Mutating a nanobody against a bacterial tRNA-binding domain

The target was the tRNA-binding domain of Staphylococcus aureus methionine--tRNA ligase: DFDKVEIKAATIIDAEHVKKSDKLLKIQVDLDSEQRQIVSGIAKFYTPDDIIGKKVAVVTNLKPAKLMGQKSEGMILSAEKDGVLTLVSLPSAIPNGAVIK

The starting binder was this nanobody: QVQLQESGGGLVQPGGSLRLSCAASGFTVSDYTMSWVRQAPGEGREWVSTIKHKGGKTYYADSVEGRFTIARDNVKNTLYLLMDSLKSDDTAVYYCARWPKFGSTDKKPYWGQGTQVTVSS

Predicted starting complex, target first:
């Protein structure tokens, strides 16, 4: 069941490690009209300090999920190759909630 | 009742300094991650700075790092933004924001009414 993917710009405003997980961060993102919690498996590549303030691309029309008991309401886009992972980032000038096409 | 009241804005020359205050009531500022966010005329809101609830670690947008300092006074229950070396690009309405806690079902942040900062020669 594959619908059109909605991707919007968001700012990471807070992040913490998920307790008892060495792979997951829980992340608060600001989409302008709302804030969401997202759980992402990037903790081996990023600390909370590395990502707070970054403007990122977020898939916003996924059904909510739980990972290690933590609710996740989207997916932060990343690129990965050969053991290198980076978040898909946007210039700070782009407003939160901007649609990425 | 949660209330946030910003003050301290004004007209200042380039290179000048201001201290913004955000008086909070209805909650304890140290219990929440809080931010300053600004909005210039005709633009969207721009994140400026964040202070985390526990430990008080601070974070800044690249455009203000080294010039602005976010701080809080837990006795006065007040959030501050100390702004130095102001530039015309810093002209905006500045809002303080209280963000929801992780795991909260309430997704709504709280905002103040804002305080105007104008940097002009």
């Amino acid at each position: 069941d594959f619908d059109k993917v909605e991707i919007k710009a968001a700012t990471i405003i807070d992040a913490e490690h998920v307790k008892k997980s060495d792979k997951l961060l829980k992340i608060q993102v600001d989409l302008d009209s709302e804030q969401r919690q997202i759980v992402s498996g990037i903790a081996k590549f990023y600390t909370p300090d590395d990502i707070i303030g970054k403007k990122v691309a977020v898939v916003t029309n996924l059904k909510p999920a739980k990972l290690m008991g933590q609710k996740s309401e989207g997916m932060i886009l990343s690129a990965e190759k050969d053991g290198v992972l980076t978040l898909v980032s946007l210039p700070s000038a782009i407003p939160n909630g901007a649609v990425i096409k | 009742q949660v209330q946030l009241q910003e003050s301290g804005g004004g007209l200042v020359q380039p290179g000048g300094s201001l201290r913004l205050s955000c008086a909070a009531s209805g909650f304890t500022v140290s219990d929440y991650t809080m931010s300053w966010v600004r909005q210039a005329p005709g633009e969207g809101r721009e994140w400026v700075s964040t202070i985390k609830h526990k430990g008080g670690k601070t974070y800044y947008a690249d455009s203000v790092e080294g010039r602005f300092t976010i701080a809080r006074d837990n006795v006065k229950n007040t959030l501050y933004l100390l702004m130095d070396s102001l530039k015309s690009d810093d002209t905006a309405v500045y809002y303080c924001a209280r963000w929801p806690k992780f795991g909260s079902t309430d997704k709504k942040p709280y905002w103040g009414q804002g305080t105007q900062v104008t940097v002009s020669s």

The site lay mostly on the target's strands and was rich in acidic and amide side chains. With each chain numbered sequentially, not by an antibody scheme, binder T33 in CDR1 and K52 in CDR2 met target D14. CDR2 residues K57 and Y59 reached target D49 on a helix, and framework W47 rested on target T11 and G53. In CDR3, W99 covered target I13, D30 and Q35, while F102 lay across a strand patch formed by target D14, A15, E16, K26, I27, Q28 and Q37.

All structures and binding outcomes here were predicted by computer, not measured. Each mutant was compared with the parent sequence, meaning the best design up to that point, and replaced it only by coming out ahead.

T to L at position 33, with T to D at position 105, lowered predicted affinity. Leucine still touched target D14 but lacked the hydroxyl to hydrogen-bond with it, and binder K107 lost a salt bridge to target E73. Residue 105 made no lasting contact in either form, so position 33 was the likelier cause.

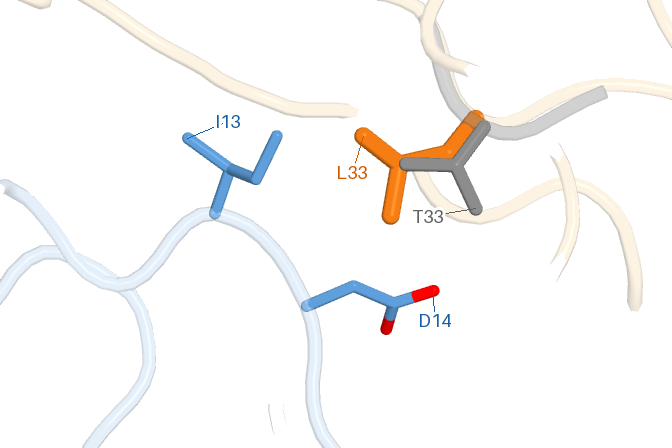
T to L at position 33, with the old side chain in gray, the new one in orange, and target I13 and D14 in blue. Each close-up shows one of several predicted models, with close polar atoms joined by dashes; the description keeps to bonds found in a majority of the models.

H to Y at position 53 left predicted affinity about the same. Histidine had only grazed target E16, whereas tyrosine lay against it and formed a hydrogen bond. Framework R45 also gained a salt bridge to target D32, yet the added contacts brought no clear benefit.

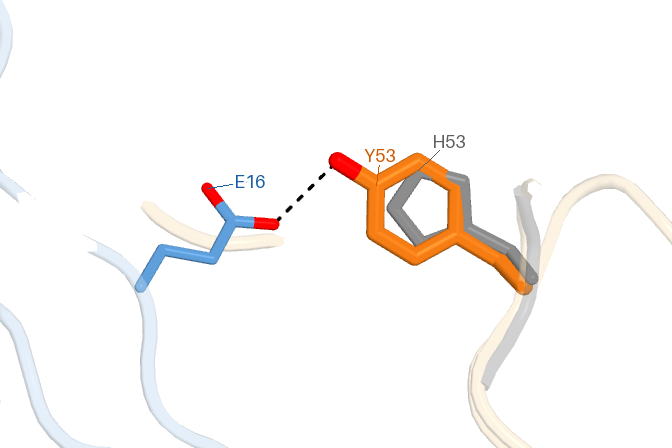
H to Y at position 53, beside target E16.

K to S at position 101 and T to P at position 105 together came out level in the prediction. Serine, like lysine, only brushed target Q28, and proline found no stable partner. Both side chains appeared peripheral to the interface.

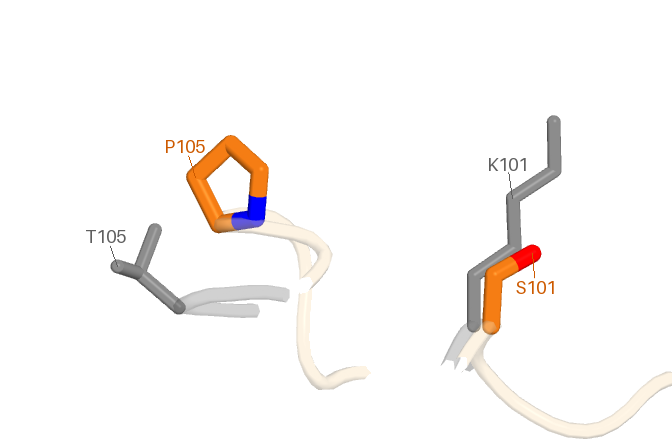
K to S at position 101 and T to P at position 105, with no target residue near enough to draw.

A mutant combining W to R at position 99, P to Q at position 100 and K to S at position 107 was computed to be neutral. Arginine kept the contact with target I13 and formed a salt bridge with D30. Binder Q100 and S107 made backbone hydrogen bonds to target Q35, while the bridge to target E73 disappeared. The polar gains may have offset the loss of that bridge and of tryptophan's broad ring.

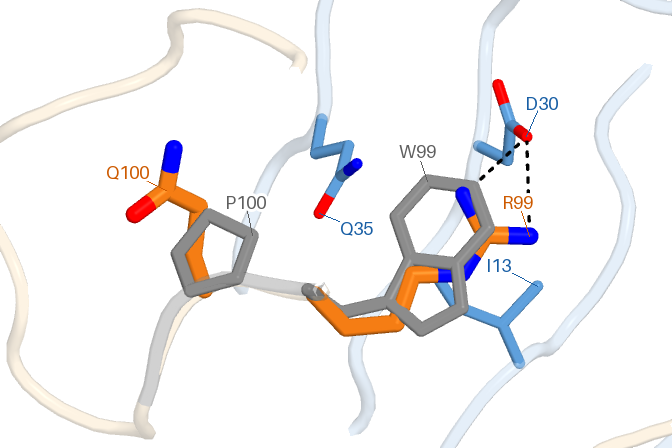
W to R at position 99 and P to Q at position 100, with target I13, D30 and Q35.

K to R at position 101 made little difference to predicted binding. Arginine skimmed target Q28 just as lysine had, again suggesting that this side chain contributed little.

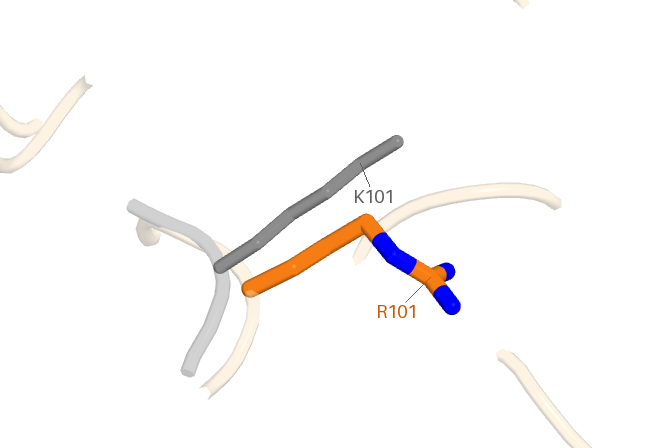
K to R at position 101, with no target residue close enough to show.

T to F at position 50, paired with W to H at position 99, was predicted to weaken binding. Threonine had hardly reached the target, while phenylalanine pressed against its I13, I52 and G53. Histidine hydrogen-bonded to target Q35 but gave up D30. Meanwhile binder T33 lost its hold on target D14, and binder K52 its hydrogen bond to target A15. The redistributed bulk may have unseated these neighbors.

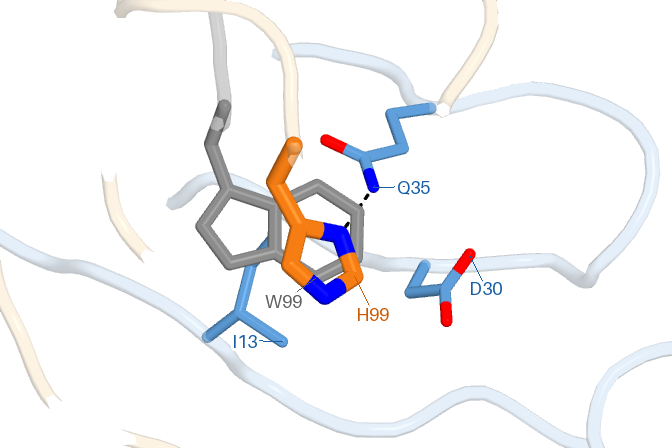
W to H at position 99, among target I13, D30 and Q35.

With K to R at both positions 52 and 107, predicted affinity was higher. Binder K52 had paired with target D14 and the backbone of A15, whereas R52 formed salt bridges with both D14 and E16 and touched target I52. Residue 107 exchanged its bridge to target E73 for a hydrogen bond to Q28. Arginine's wide charged tip can serve several partners, which plausibly suited this polar surface, though the mutant did not separate the two mutations. It became the parent sequence.

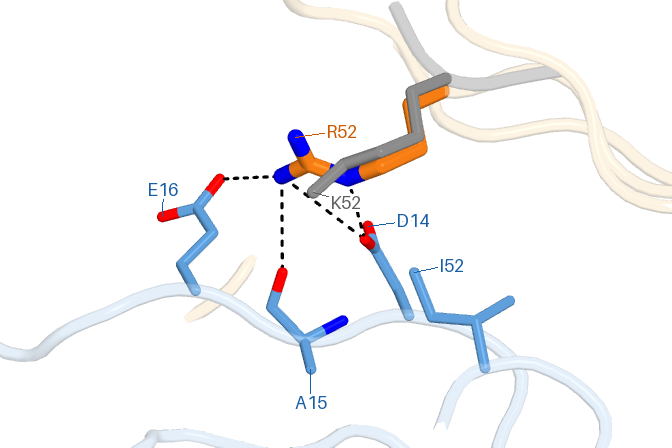
K to R at position 52, with target D14, A15, E16 and I52.

H to Y at position 53 plus F to L at position 102 roughly matched the parent sequence in the prediction. Histidine already hydrogen-bonded to target E16 in this background, and tyrosine did the same. Leucine reached the whole patch that phenylalanine had covered, suggesting that an aromatic ring was not required.

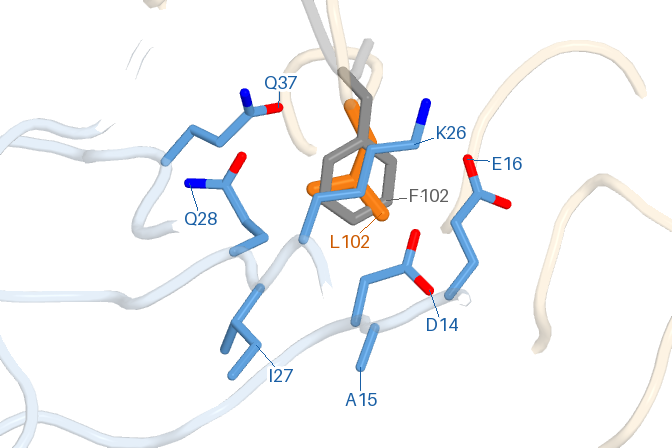
F to L at position 102, against target D14, A15, E16, K26, I27, Q28 and Q37.

Y to K at position 59, F to L at position 102 and G to T at position 103 were together computed to be strongly unfavorable. Lysine stayed against target D49 and I52, as tyrosine had. Threonine, however, lost glycine's backbone hydrogen bond to target Q37, and leucine fell short of target I27 and Q37. Since leucine had just been tolerated, the branched threonine may have distorted the loop, although a cost at position 59 could not be excluded.

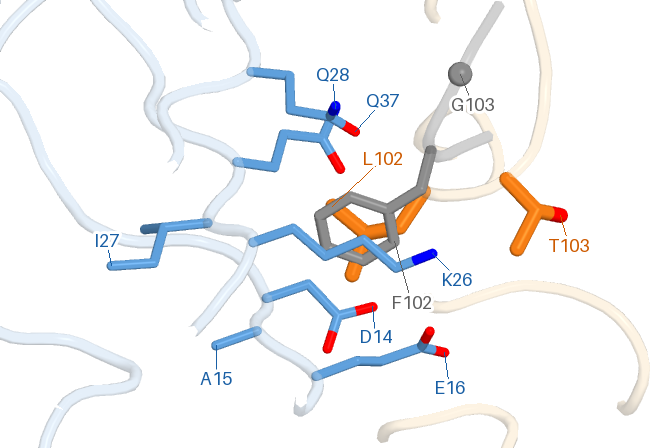
F to L at position 102 and G to T at position 103, with target residues including E16, K26, I27 and Q37.

After G to S at position 103, predicted affinity was essentially unchanged. Serine preserved the backbone bond to target Q37 and added hydrogen bonds to Q37 and Q70. Such bonds replace ones made with water, which may be why they were not enough.

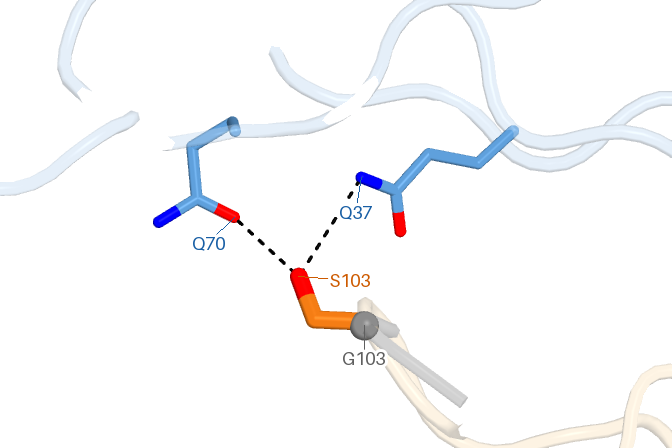
G to S at position 103, near target Q37 and Q70.

The combination of F to L at position 102, G to S at position 103 and D to S at position 106 came out ahead in the prediction. Leucine covered the full patch, while binder S103 kept the backbone bond to target Q37 and hydrogen-bonded to K26 and Q70. Residue 106 had no persistent contact before or after. The first two mutations had brought no gain in separate mutants, so they may have cooperated, or removing a negative charge may have helped near an acidic site. All three were carried forward.

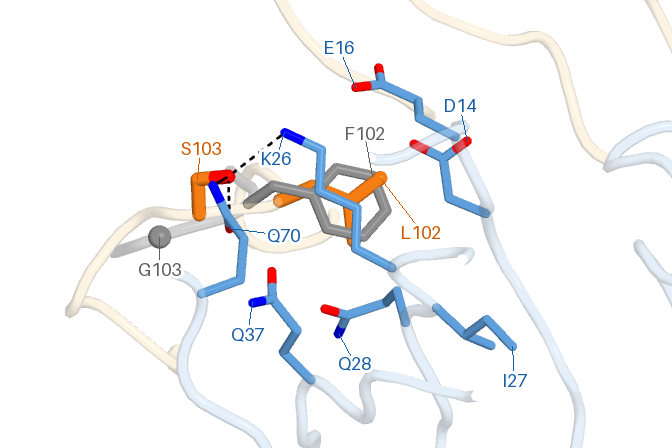
F to L at position 102 and G to S at position 103, with target residues including K26, I27, Q37 and Q70.

Y to N at position 59 had no clear effect on predicted binding. The shorter side chain kept target I52 but let go of D49. Binder R52 switched its salt bridges from target D14 and E16 to D49, perhaps compensating.

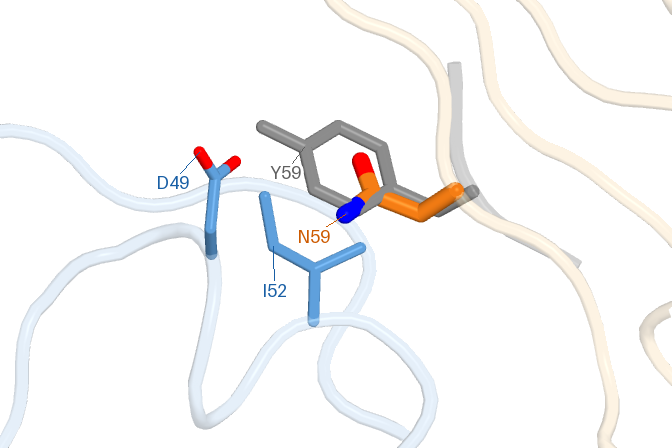
Y to N at position 59, beside target D49 and I52.

A mutant with L to F at position 102, S to G at position 103 and R to K at position 107 came out behind in the prediction. The patch stayed covered, but serine's bonds to target K26 and Q70 vanished. Lysine traded the bond to target Q28 for salt bridges to E34 and E73 and a backbone bond to Q35, while approaching the like charge of target R36. The lost bonds or that repulsion could have outweighed the gains.

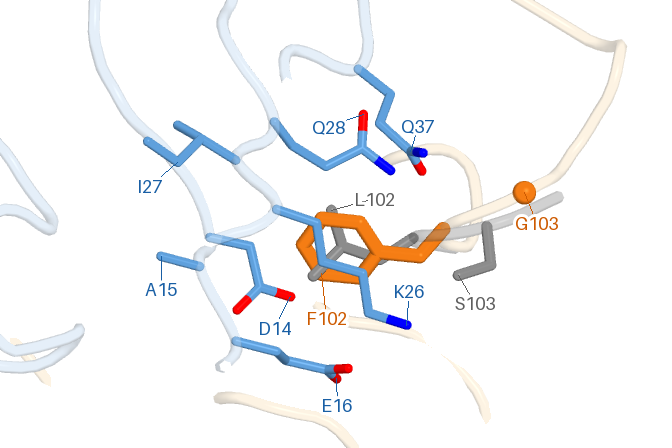
L to F at position 102 and S to G at position 103, with target residues including K26, Q28 and Q37.

W to Y at position 99 with L to I at position 102 was predicted to weaken binding greatly. Tyrosine retained tryptophan's partners and added a hydrogen bond to target D30, but isoleucine missed target I27 and Q37, and binder R107 lost target Q28. Isoleucine branches closer to the backbone than leucine and may have fitted the patch poorly, though it was not tested alone.

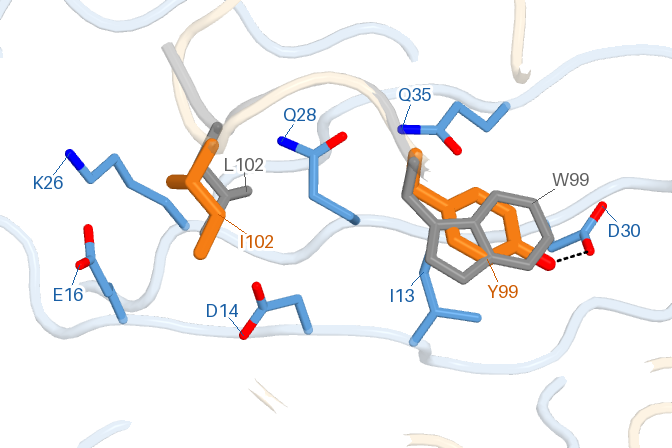
L to I at position 102 and W to Y at position 99, with target residues including I13, K26, Q28 and D30.

P to A at position 109 was computed to be slightly favorable and entered the parent sequence. Both residues lay against target Q35, so the contacts did not explain the gain.

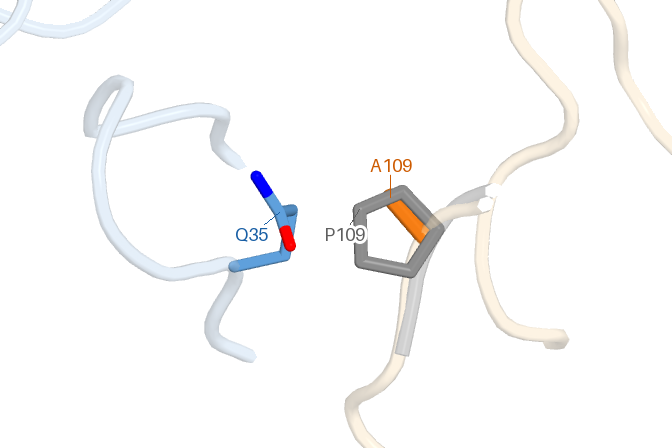
P to A at position 109, next to target Q35.

Predicted affinity held about steady with R to K at position 52, so arginine stayed. Lysine kept the salt bridge to target D14 and replaced the one to E16 with a hydrogen bond to the backbone of A15. This hinted that position 107 had mattered more in the earlier double arginine mutant, although the background had since changed.

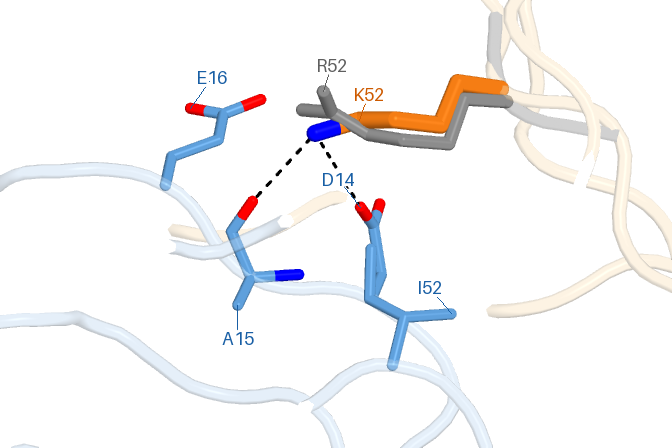
R to K at position 52, with target D14, A15, E16 and I52.

T to K at position 33 gave much lower predicted affinity. Lysine replaced threonine's hydrogen bond to target D14 with a salt bridge and also bonded to target Q28. Around it, binder R107 lost target Q28, binder L102 lost target I27, and binder P100 lost target Q35. The long side chain probably displaced CDR3, at a cost that a matching charge could not repay.

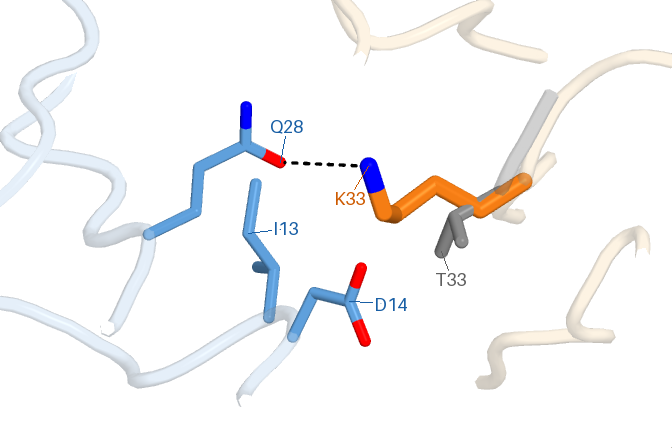
T to K at position 33, near target I13, D14 and Q28.

The best design overall carried K to R at positions 52 and 107, F to L at position 102, G to S at position 103, D to S at position 106 and P to A at position 109. Its interface was modelled with confidence, and its predicted affinity was far higher than at the start.

Its sequence was: QVQLQESGGGLVQPGGSLRLSCAASGFTVSDYTMSWVRQAPGEGREWVSTIRHKGGKTYYADSVEGRFTIARDNVKNTLYLLMDSLKSDDTAVYYCARWPKLSSTSRKAYWGQGTQVTVSS

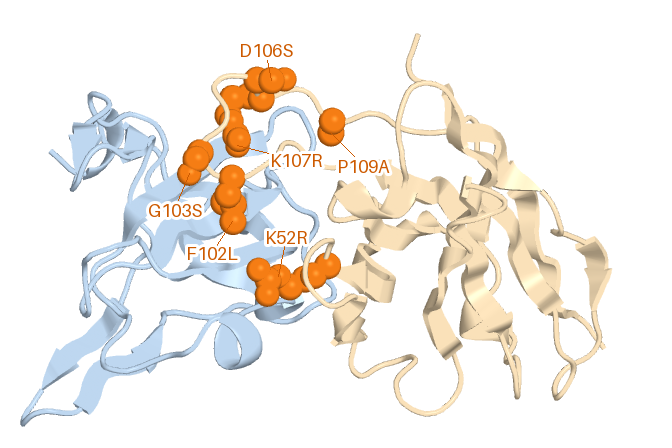
The whole final complex, with the target in pale blue, the binder in pale orange and the side chains that differ from the start as orange spheres.

Against this target, the predictions favored a CDR3 seated closely on the strands. That meant leucine at position 102 covering the whole patch, a small serine at 103 bonding to target K26, Q37 and Q70, and arginine at 107 reaching target Q28, although these gains appeared only in combinations. Phenylalanine at 102 and glycine at 103 also fitted, and alanine at 109 helped slightly. Around this core, the preferred design had a short hydrogen-bonding threonine at 33 and either arginine or lysine at 52 facing target D14, with tryptophan at 99 spanning target I13, D30 and Q35. Positions 53 and 101 tolerated the substitutions tried, as 59 did asparagine.

The predictions argued against longer side chains at 33 and, less certainly because other mutations accompanied them, against isoleucine at 102, threonine at 103, and a bulky 50 paired with histidine at 99. In every large predicted loss, residue 102 had come away from target I27, so keeping that patch covered appeared to matter more than adding another salt bridge or hydrogen bond.